The target is dystrophin.

Target sequence: MSAPPNHALVLRAAVDQPTASYVRLEEQKNILSEFQRDLNEFVLWLEEADKISGIPLEPGNEQQLKEKLEQVKLLEEELPLRQGILKQLNETGGTVLVSAPISPEEQDKLENKLKQTNLQWIKVRH

Starting binder sequence: DLADDAGYSPAEFRRREQRFSRFLVEIHSILRDEAGAEDAAEFIEFLSPRDQRLLRAGLRAQRAAR

A model of the two together, with the target as the first chain:
Amino acid sequence: MSAPPNHALVLRAAVDQPTASYVRLEEQKNILSEFQRDLNEFVLWLEEADKISGIPLEPGNEQQLKEKLEQVKLLEEELPLRQGILKQLNETGGTVLVSAPISPEEQDKLENKLKQTNLQWIKVRH
Amino acid sequence: DLADDAGYSPAEFRRREQRFSRFLVEIHSILRDEAGAEDAAEFIEFLSPRDQRLLRAGLRAQRAAR
Repeated sequence: MSAPPNHALVLRAAVDQPTASYVRLEEQKNILSEFQRDLNEFVLWLEEADKISGIPLEPGNEQQLKEKLEQVKLLEEELPLRQGILKQLNETGGTVLVSAPISPEEQDKLENKLKQTNLQWIKVRH
Repeated sequence: DLADDAGYSPAEFRRREQRFSRFLVEIHSILRDEAGAEDAAEFIEFLSPRDQRLLRAGLRAQRAAR
């Protein structure tokens, strides 16, 4: 869970309204940047996982088979942790898409990325 | 409370919330049609309680619009 507990309290401490607005905007930008960074890192993990799952096996190449089986085993061991990360990304993404000061174009881009992330996750888990 | 919290006016918050609700419905529908009902149900189970509520509201709205 959680964004910092109370940006509104920090902003109320500001004496000058323009200064308070800048602090609030800066904190919202930081929250958005952290979300985008975390989503990008998860997408990179998904792309690697999908690549491992799709490696074709050459008949008779016993070393290649062993290496793929080890990679798949490691991937399966990470799935519970990554599922928790995805749940958090979905919750934070919903907050950003509903509440954050983003343009309609940024909203479209972020929705599409989050959509593809969820669809790719299901594919990798199979 | 704050004069210009983007998305905090009741109307704007509701509009963006409905958009996110439709987004969740879209994902659920793709999973149901392409992967099957079991995968679509799993997607629901791994949403937060808030997001489950939004998905169910979106499904009701989709059905009402028919």

All structures and binding outcomes described here are computed, and none has been measured.

The first variant changes the binder by E42A, with no net effect on predicted binding. In the binder's second helix, E42 forms a salt bridge with target R125, whereas alanine only grazes target I122 and R125. Binder D39 also pairs with that arginine, which may make a second acid dispensable. The starting design remains the template, meaning the best design so far, on which the next replacement is made.

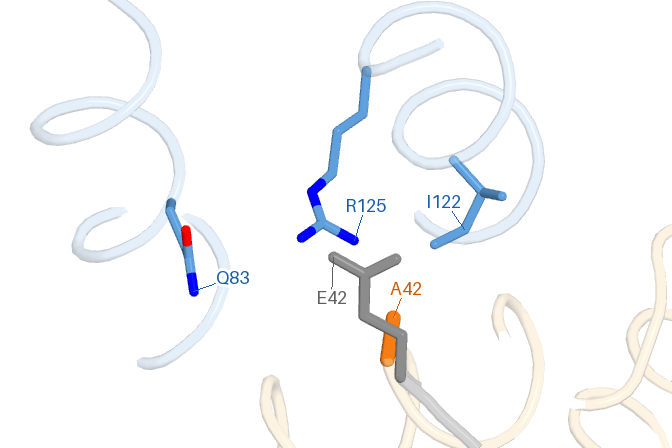
E42A is shown with the old side chain in gray, the new one in orange, and target Q83, I122 and R125 in blue. Each close-up shows one of several predicted models, with close polar atoms joined by dashes; the description keeps to bonds found in a majority of the models.

For D39A, the predicted change in binding is an increase. The aspartate, also in the second helix, rests against target I122 and H126, pairs with R125 and hydrogen-bonds to H126. Alanine keeps only a light touch on I122, while binder F46 gains contact with target W121. A charged group must shed water to enter an interface, and here its bonds may not repay that cost. D39A joins the template.

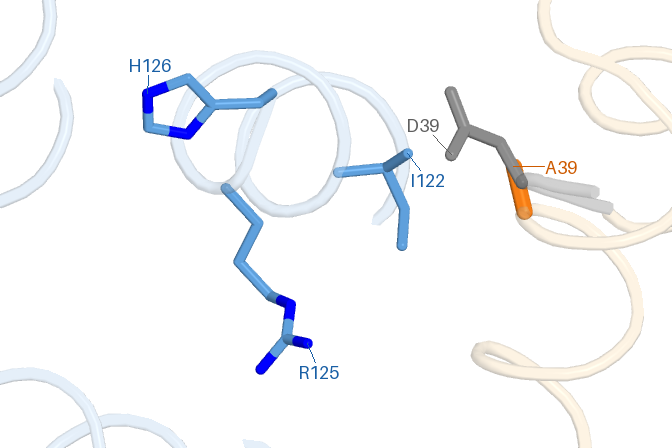
D39A is shown beside target I122, R125 and H126.

With F43Q, the modelled interface is likely far worse than the template's. F43, in the binder's second helix, lies against target N118. The glutamine variant cannot be placed on the target reliably, so there are no new contacts to read. The ring may help both to seat the binder and to hold its helices together, a job poorly suited to a flexible, polar amide. F43 stays.

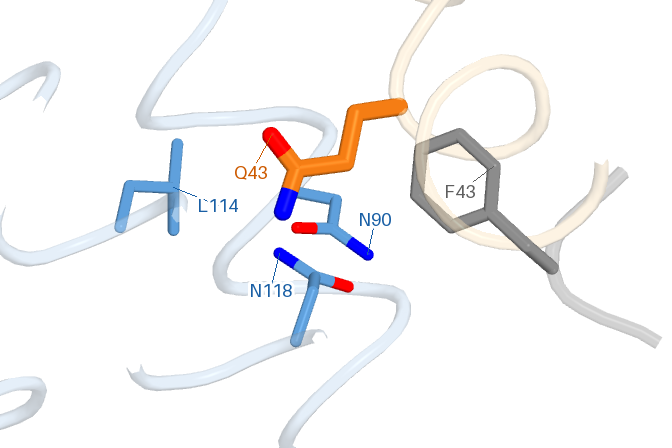
The F43Q variant is laid onto the template's pose, near target N90, L114 and N118.

After A35Y, the predicted affinity is about the same. A35, in the binder's first helix, has no consistent contact with the target, while tyrosine reaches target I122 and K123. Added contact need not be an advantage, perhaps because immobilizing a large side chain has its own cost. The template keeps alanine.

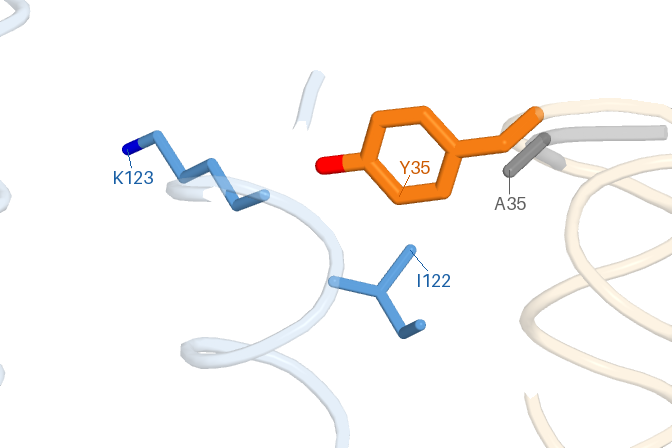
A35Y is shown with target I122 and K123.

Changing the binder by E17Q has no net effect on computed binding. Glutamate and glutamine at this first-helix position both just brush target V98. They are similar in shape, so the comparison mainly tests the negative charge, which appears to matter little here. The replacement is not carried forward.

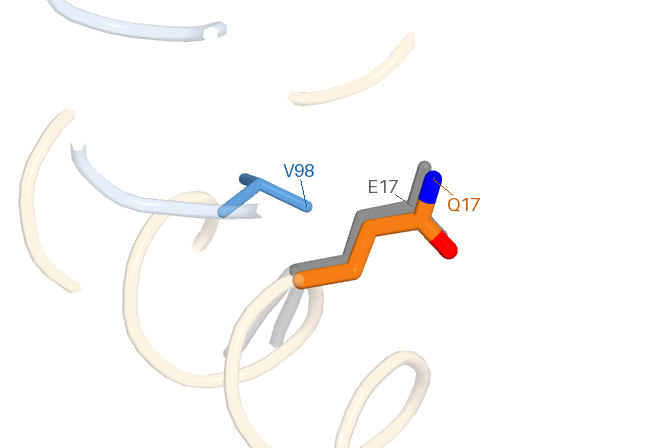
E17Q is shown next to target V98.

The expected change in binding for F20N is a decrease. From the binder's first helix, F20 covers target G94, L97 and V98, but asparagine retains only V98. Glycine's lack of a side chain leaves room on a helix for a ring, and the nearby leucine and valine offer nonpolar surface that a small amide probably covers poorly. New contacts from binder F23 to target L97, and from the backbone of binder F46 to target N90, do not make up the difference. F20 stays.

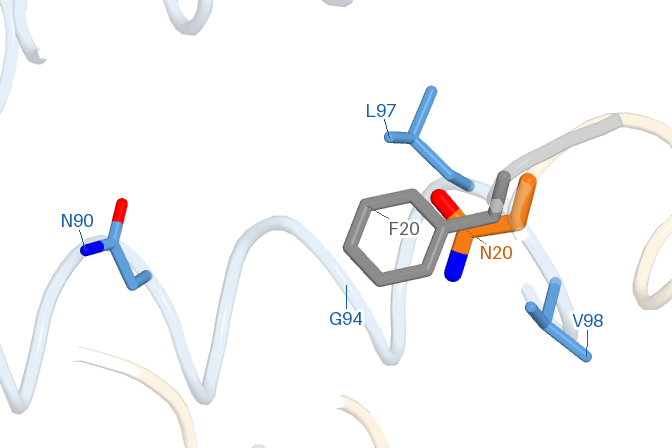
F20N is shown among target N90, G94, L97 and V98.

The modelled interface for L31I is likely better than the template's. Both side chains reach from the first helix to target L119 and I122, and binder A39 now also meets target H126. Isoleucine branches closer to the backbone than leucine and may fit this nonpolar patch more snugly, although the unchanged partners leave the reason uncertain. The template now carries D39A/L31I.

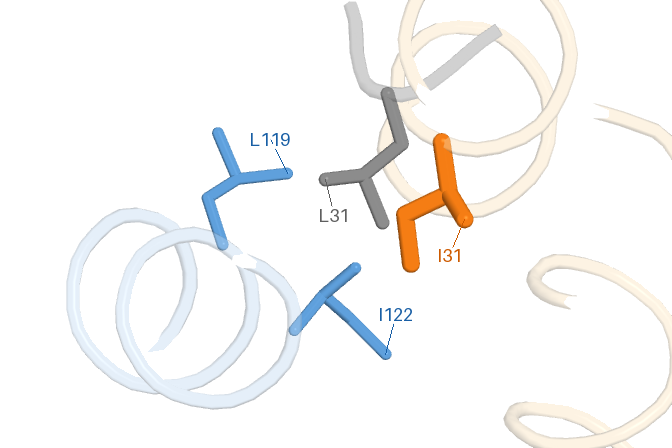
L31I is shown against target L119 and I122.

After D4L, the computed affinity is essentially unchanged. D4 sits in a binder loop without a lasting target partner, and leucine only skims target L25. So glancing a contact probably buries too little nonpolar surface to matter. The template keeps D4.

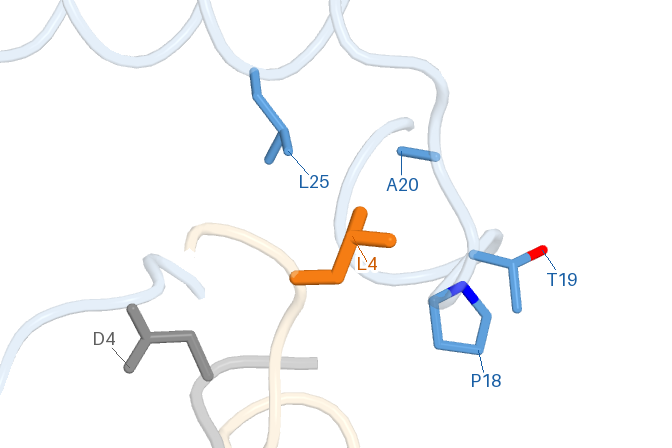
D4L is shown near target P18, T19, A20 and L25, with the old binder laid onto the new pose.

The replacement Y8F brings no net change in predicted binding. In a binder loop, Y8 hydrogen-bonds to target Q28, while phenylalanine, lacking the hydroxyl, lies on target A100 and P101. Binder R16 also shifts, losing hydrogen bonds to the backbone of target V96 and L97 and gaining one to that of I102. These exchanges may roughly cancel, and Y8 is retained.

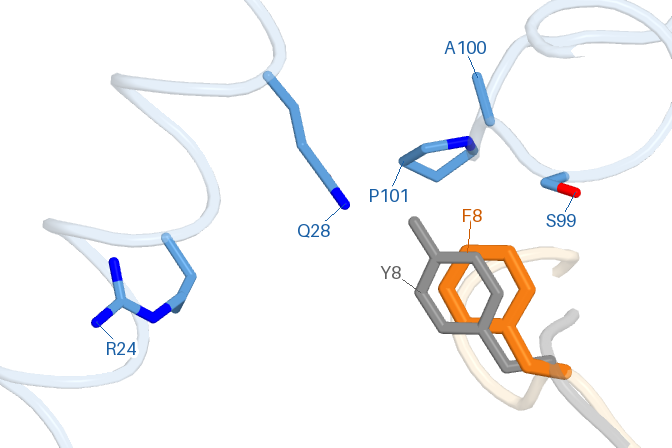
Y8F is shown with target R24, Q28, S99, A100 and P101.

For F13Y, the modelled change in binding is negligible. Either ring rests on target V98 from the binder's first helix. The added hydroxyl finds no target partner, which suggests that it is tolerated without contributing. The template keeps F13.

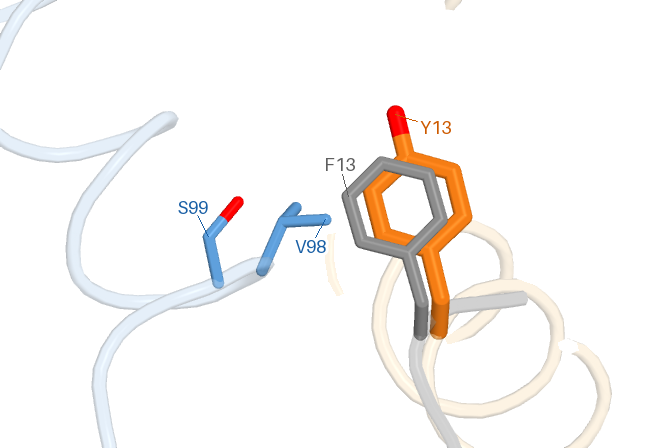
F13Y is shown beside target V98 and S99.

With R19Y, the predicted interface is likely worse than the template's. R19, in the binder's first helix, forms salt bridges with target D108 and E111, and both touches and hydrogen-bonds to Q107. Tyrosine contacts and hydrogen-bonds to E111, but offers these acids no positive charge. Binder R16 also loses its bonds to the backbone of target V96, V98 and A100. Both losses may contribute, apparently outweighing new contacts from binder Y8 to target S99 and binder F46 to target I122. R19 stays.

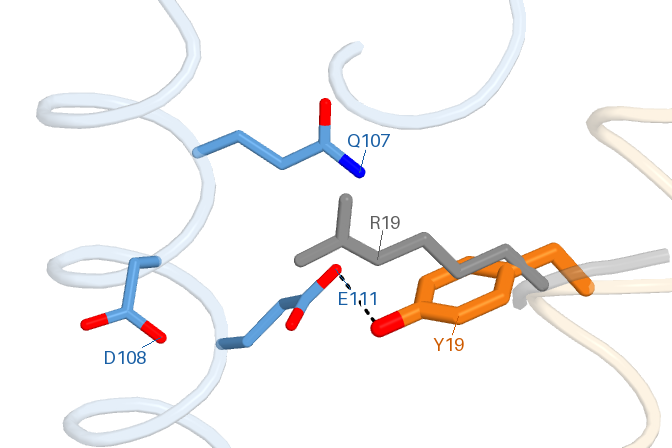
R19Y is shown facing target Q107, D108 and E111.

After R50A, the expected affinity is about the same. R50, in the binder's third helix, hydrogen-bonds to target T95 and to the backbone of target E91, while alanine makes no persistent contact. Water may satisfy these groups about as well as the arginine does, so a visible bond is not proof of importance. The template is unchanged.

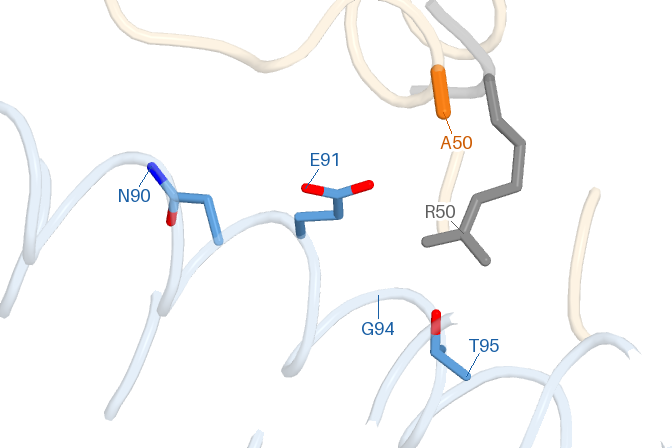
R50A is shown near target N90, E91, G94 and T95.

The binder is changed by F46L, and a large enhancement of predicted binding follows. In the current template, this second-helix phenylalanine rests only on target Q83. Leucine fits against Q83, L86 and K87, and its backbone hydrogen-bonds to target N90. The smaller, branched side chain probably settles against the target helix more readily than a rigid ring. The gain comes even though binder R19 loses its hydrogen bond to target Q107. The template becomes D39A/L31I/F46L.

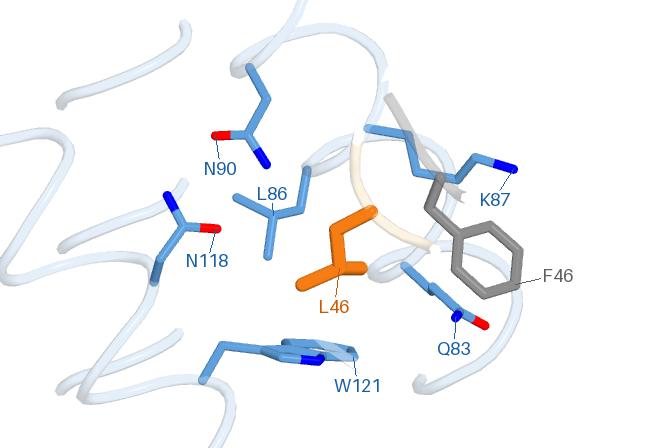
F46L is shown among target Q83, L86, K87, N90, N118 and W121.

For L46A, the computed change in binding is a large decrease. Alanine keeps the contact with target L86 and the backbone hydrogen bond to N90, but no longer reaches Q83 or K87. Smaller is therefore not simply better. Taken together, the three residues tried here suggest a site that needs filling with the proper shape, where phenylalanine fits awkwardly and alanine leaves a gap. L46 stays.

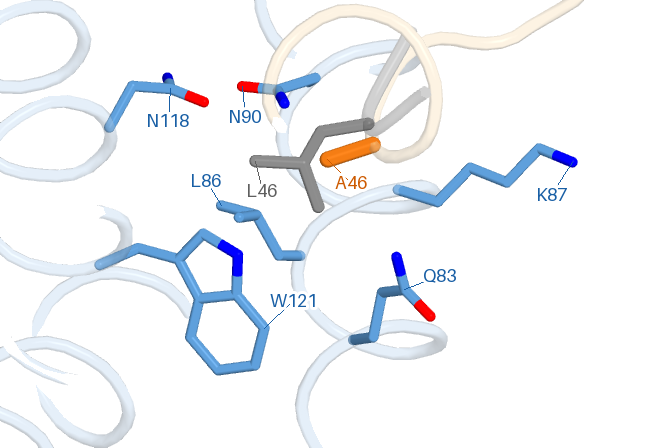
L46A is shown with target Q83, L86, K87, N90, N118 and W121.

The modelled interface for R16K is likely on a par with the template's. From the binder's first helix, R16 hydrogen-bonds to the backbone of target V96, L97, V98 and A100, and lies against V98 and S99. Lysine keeps the V98 contact and the A100 bond, while binder Y8 gains contact with target V15. A target helix ends here, exposing backbone carbonyls, so a positive charge may matter more than the exact bonding pattern. The template keeps R16.

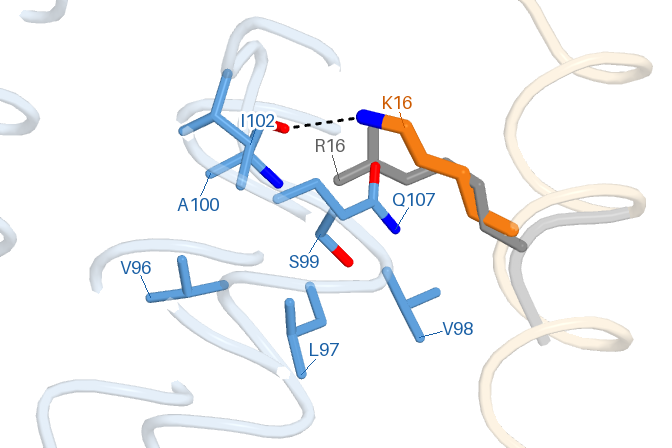
R16K is shown beside target V96, L97, V98, S99, A100, I102 and Q107.

After L2D, the predicted affinity is much the same. Neither residue at this loop position near the binder's amino terminus holds a target contact, which probably explains why so sharp a change in chemistry matters so little. Binder F13 gains contact with target S99, without evident benefit. L2 is retained.

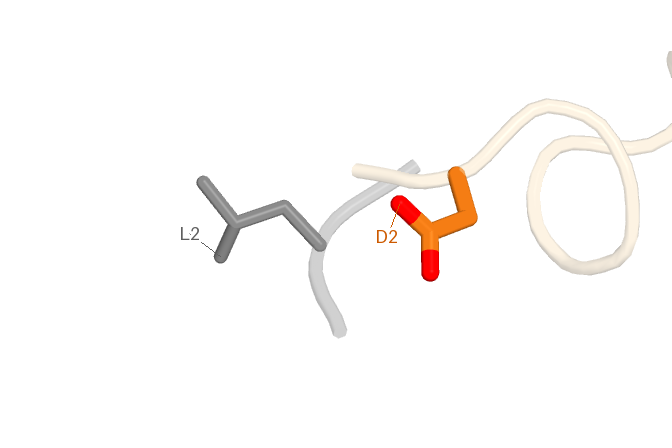
L2D is shown with the old binder laid onto the new pose and no target residue near enough to draw.

Changing the binder by G7Y has no net effect on modelled binding. The loop glycine lightly touches target S99, and tyrosine finds no stable partner despite its size. Elsewhere, binder Y8 gains contact with target P101 and binder R50 loses its hydrogen bond to target T95. The new ring seems to lie outside the interface, and the template keeps G7.

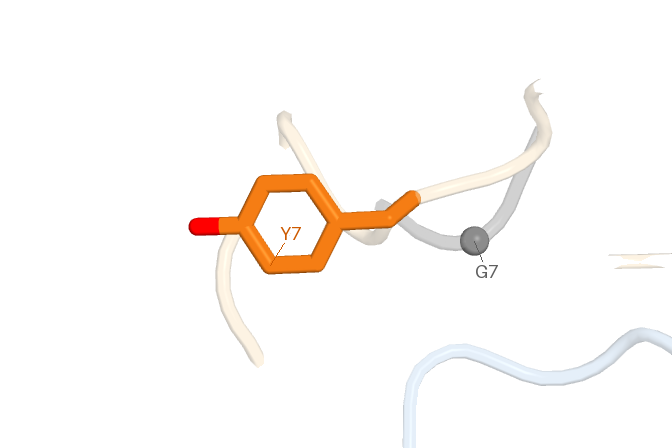
G7Y is shown with no target residue close enough to include.

For E17W, the predicted change in binding is negligible. Tryptophan reaches from the first helix to rest on target V98, which glutamate only brushes. Binder F23 gains contact with target L97, while binder R50 loses its bond to target T95. Since acid, amide and large ring all fare alike, position 17 appears peripheral. The replacement is not kept.

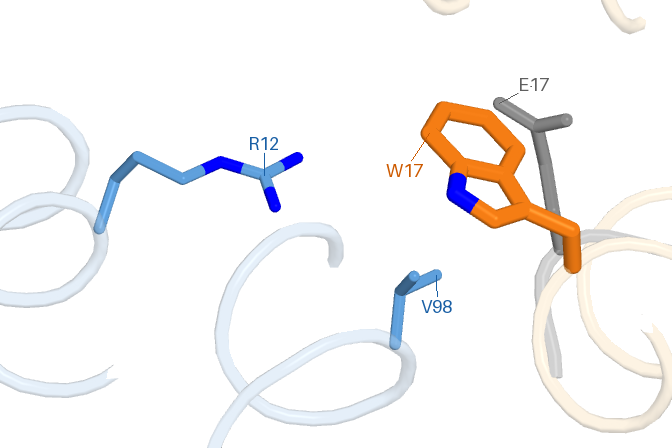
E17W is shown near target R12 and V98.

The best design overall is D39A/L31I/F46L, which is predicted to bind far better than the start and has a confidently modelled interface.

Final binder sequence: DLADDAGYSPAEFRRREQRFSRFLVEIHSIIRDEAGAEAAAEFIELLSPRDQRLLRAGLRAQRAAR

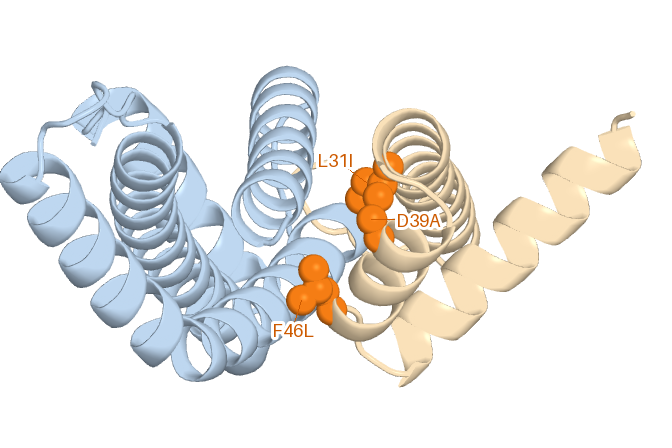
The whole final complex is shown with the target in pale blue, the binder in pale orange, and the side chains that differ from the start as orange spheres.

Against this target, the predictions favor well-fitted nonpolar side chains on the binder's first two helices. They prefer leucine at 46 against target Q83, L86 and K87, phenylalanine at 43 against target N118, phenylalanine at 20 over target G94, L97 and V98, and isoleucine at 31 against target L119 and I122. Binder F23, E26, I27 and I30 also line the interface, but no variant tests them.

Charge is favored selectively. Binder position 19 does better with arginine than tyrosine opposite target D108 and E111, and position 16 accepts arginine or lysine at the end of a target helix. Position 39 does better with a small, neutral alanine than with aspartate, despite the salt bridge that aspartate makes. The single replacements tried at binder positions 2, 4, 7, 8, 13, 17, 35, 42 and 50 make little predicted difference.

The predictions argue against polar amides in place of the binder's rings at 20 and 43, against giving up the arginine at 19 or restoring the aspartate at 39, and against either the bulk of phenylalanine or the short reach of alanine at 46.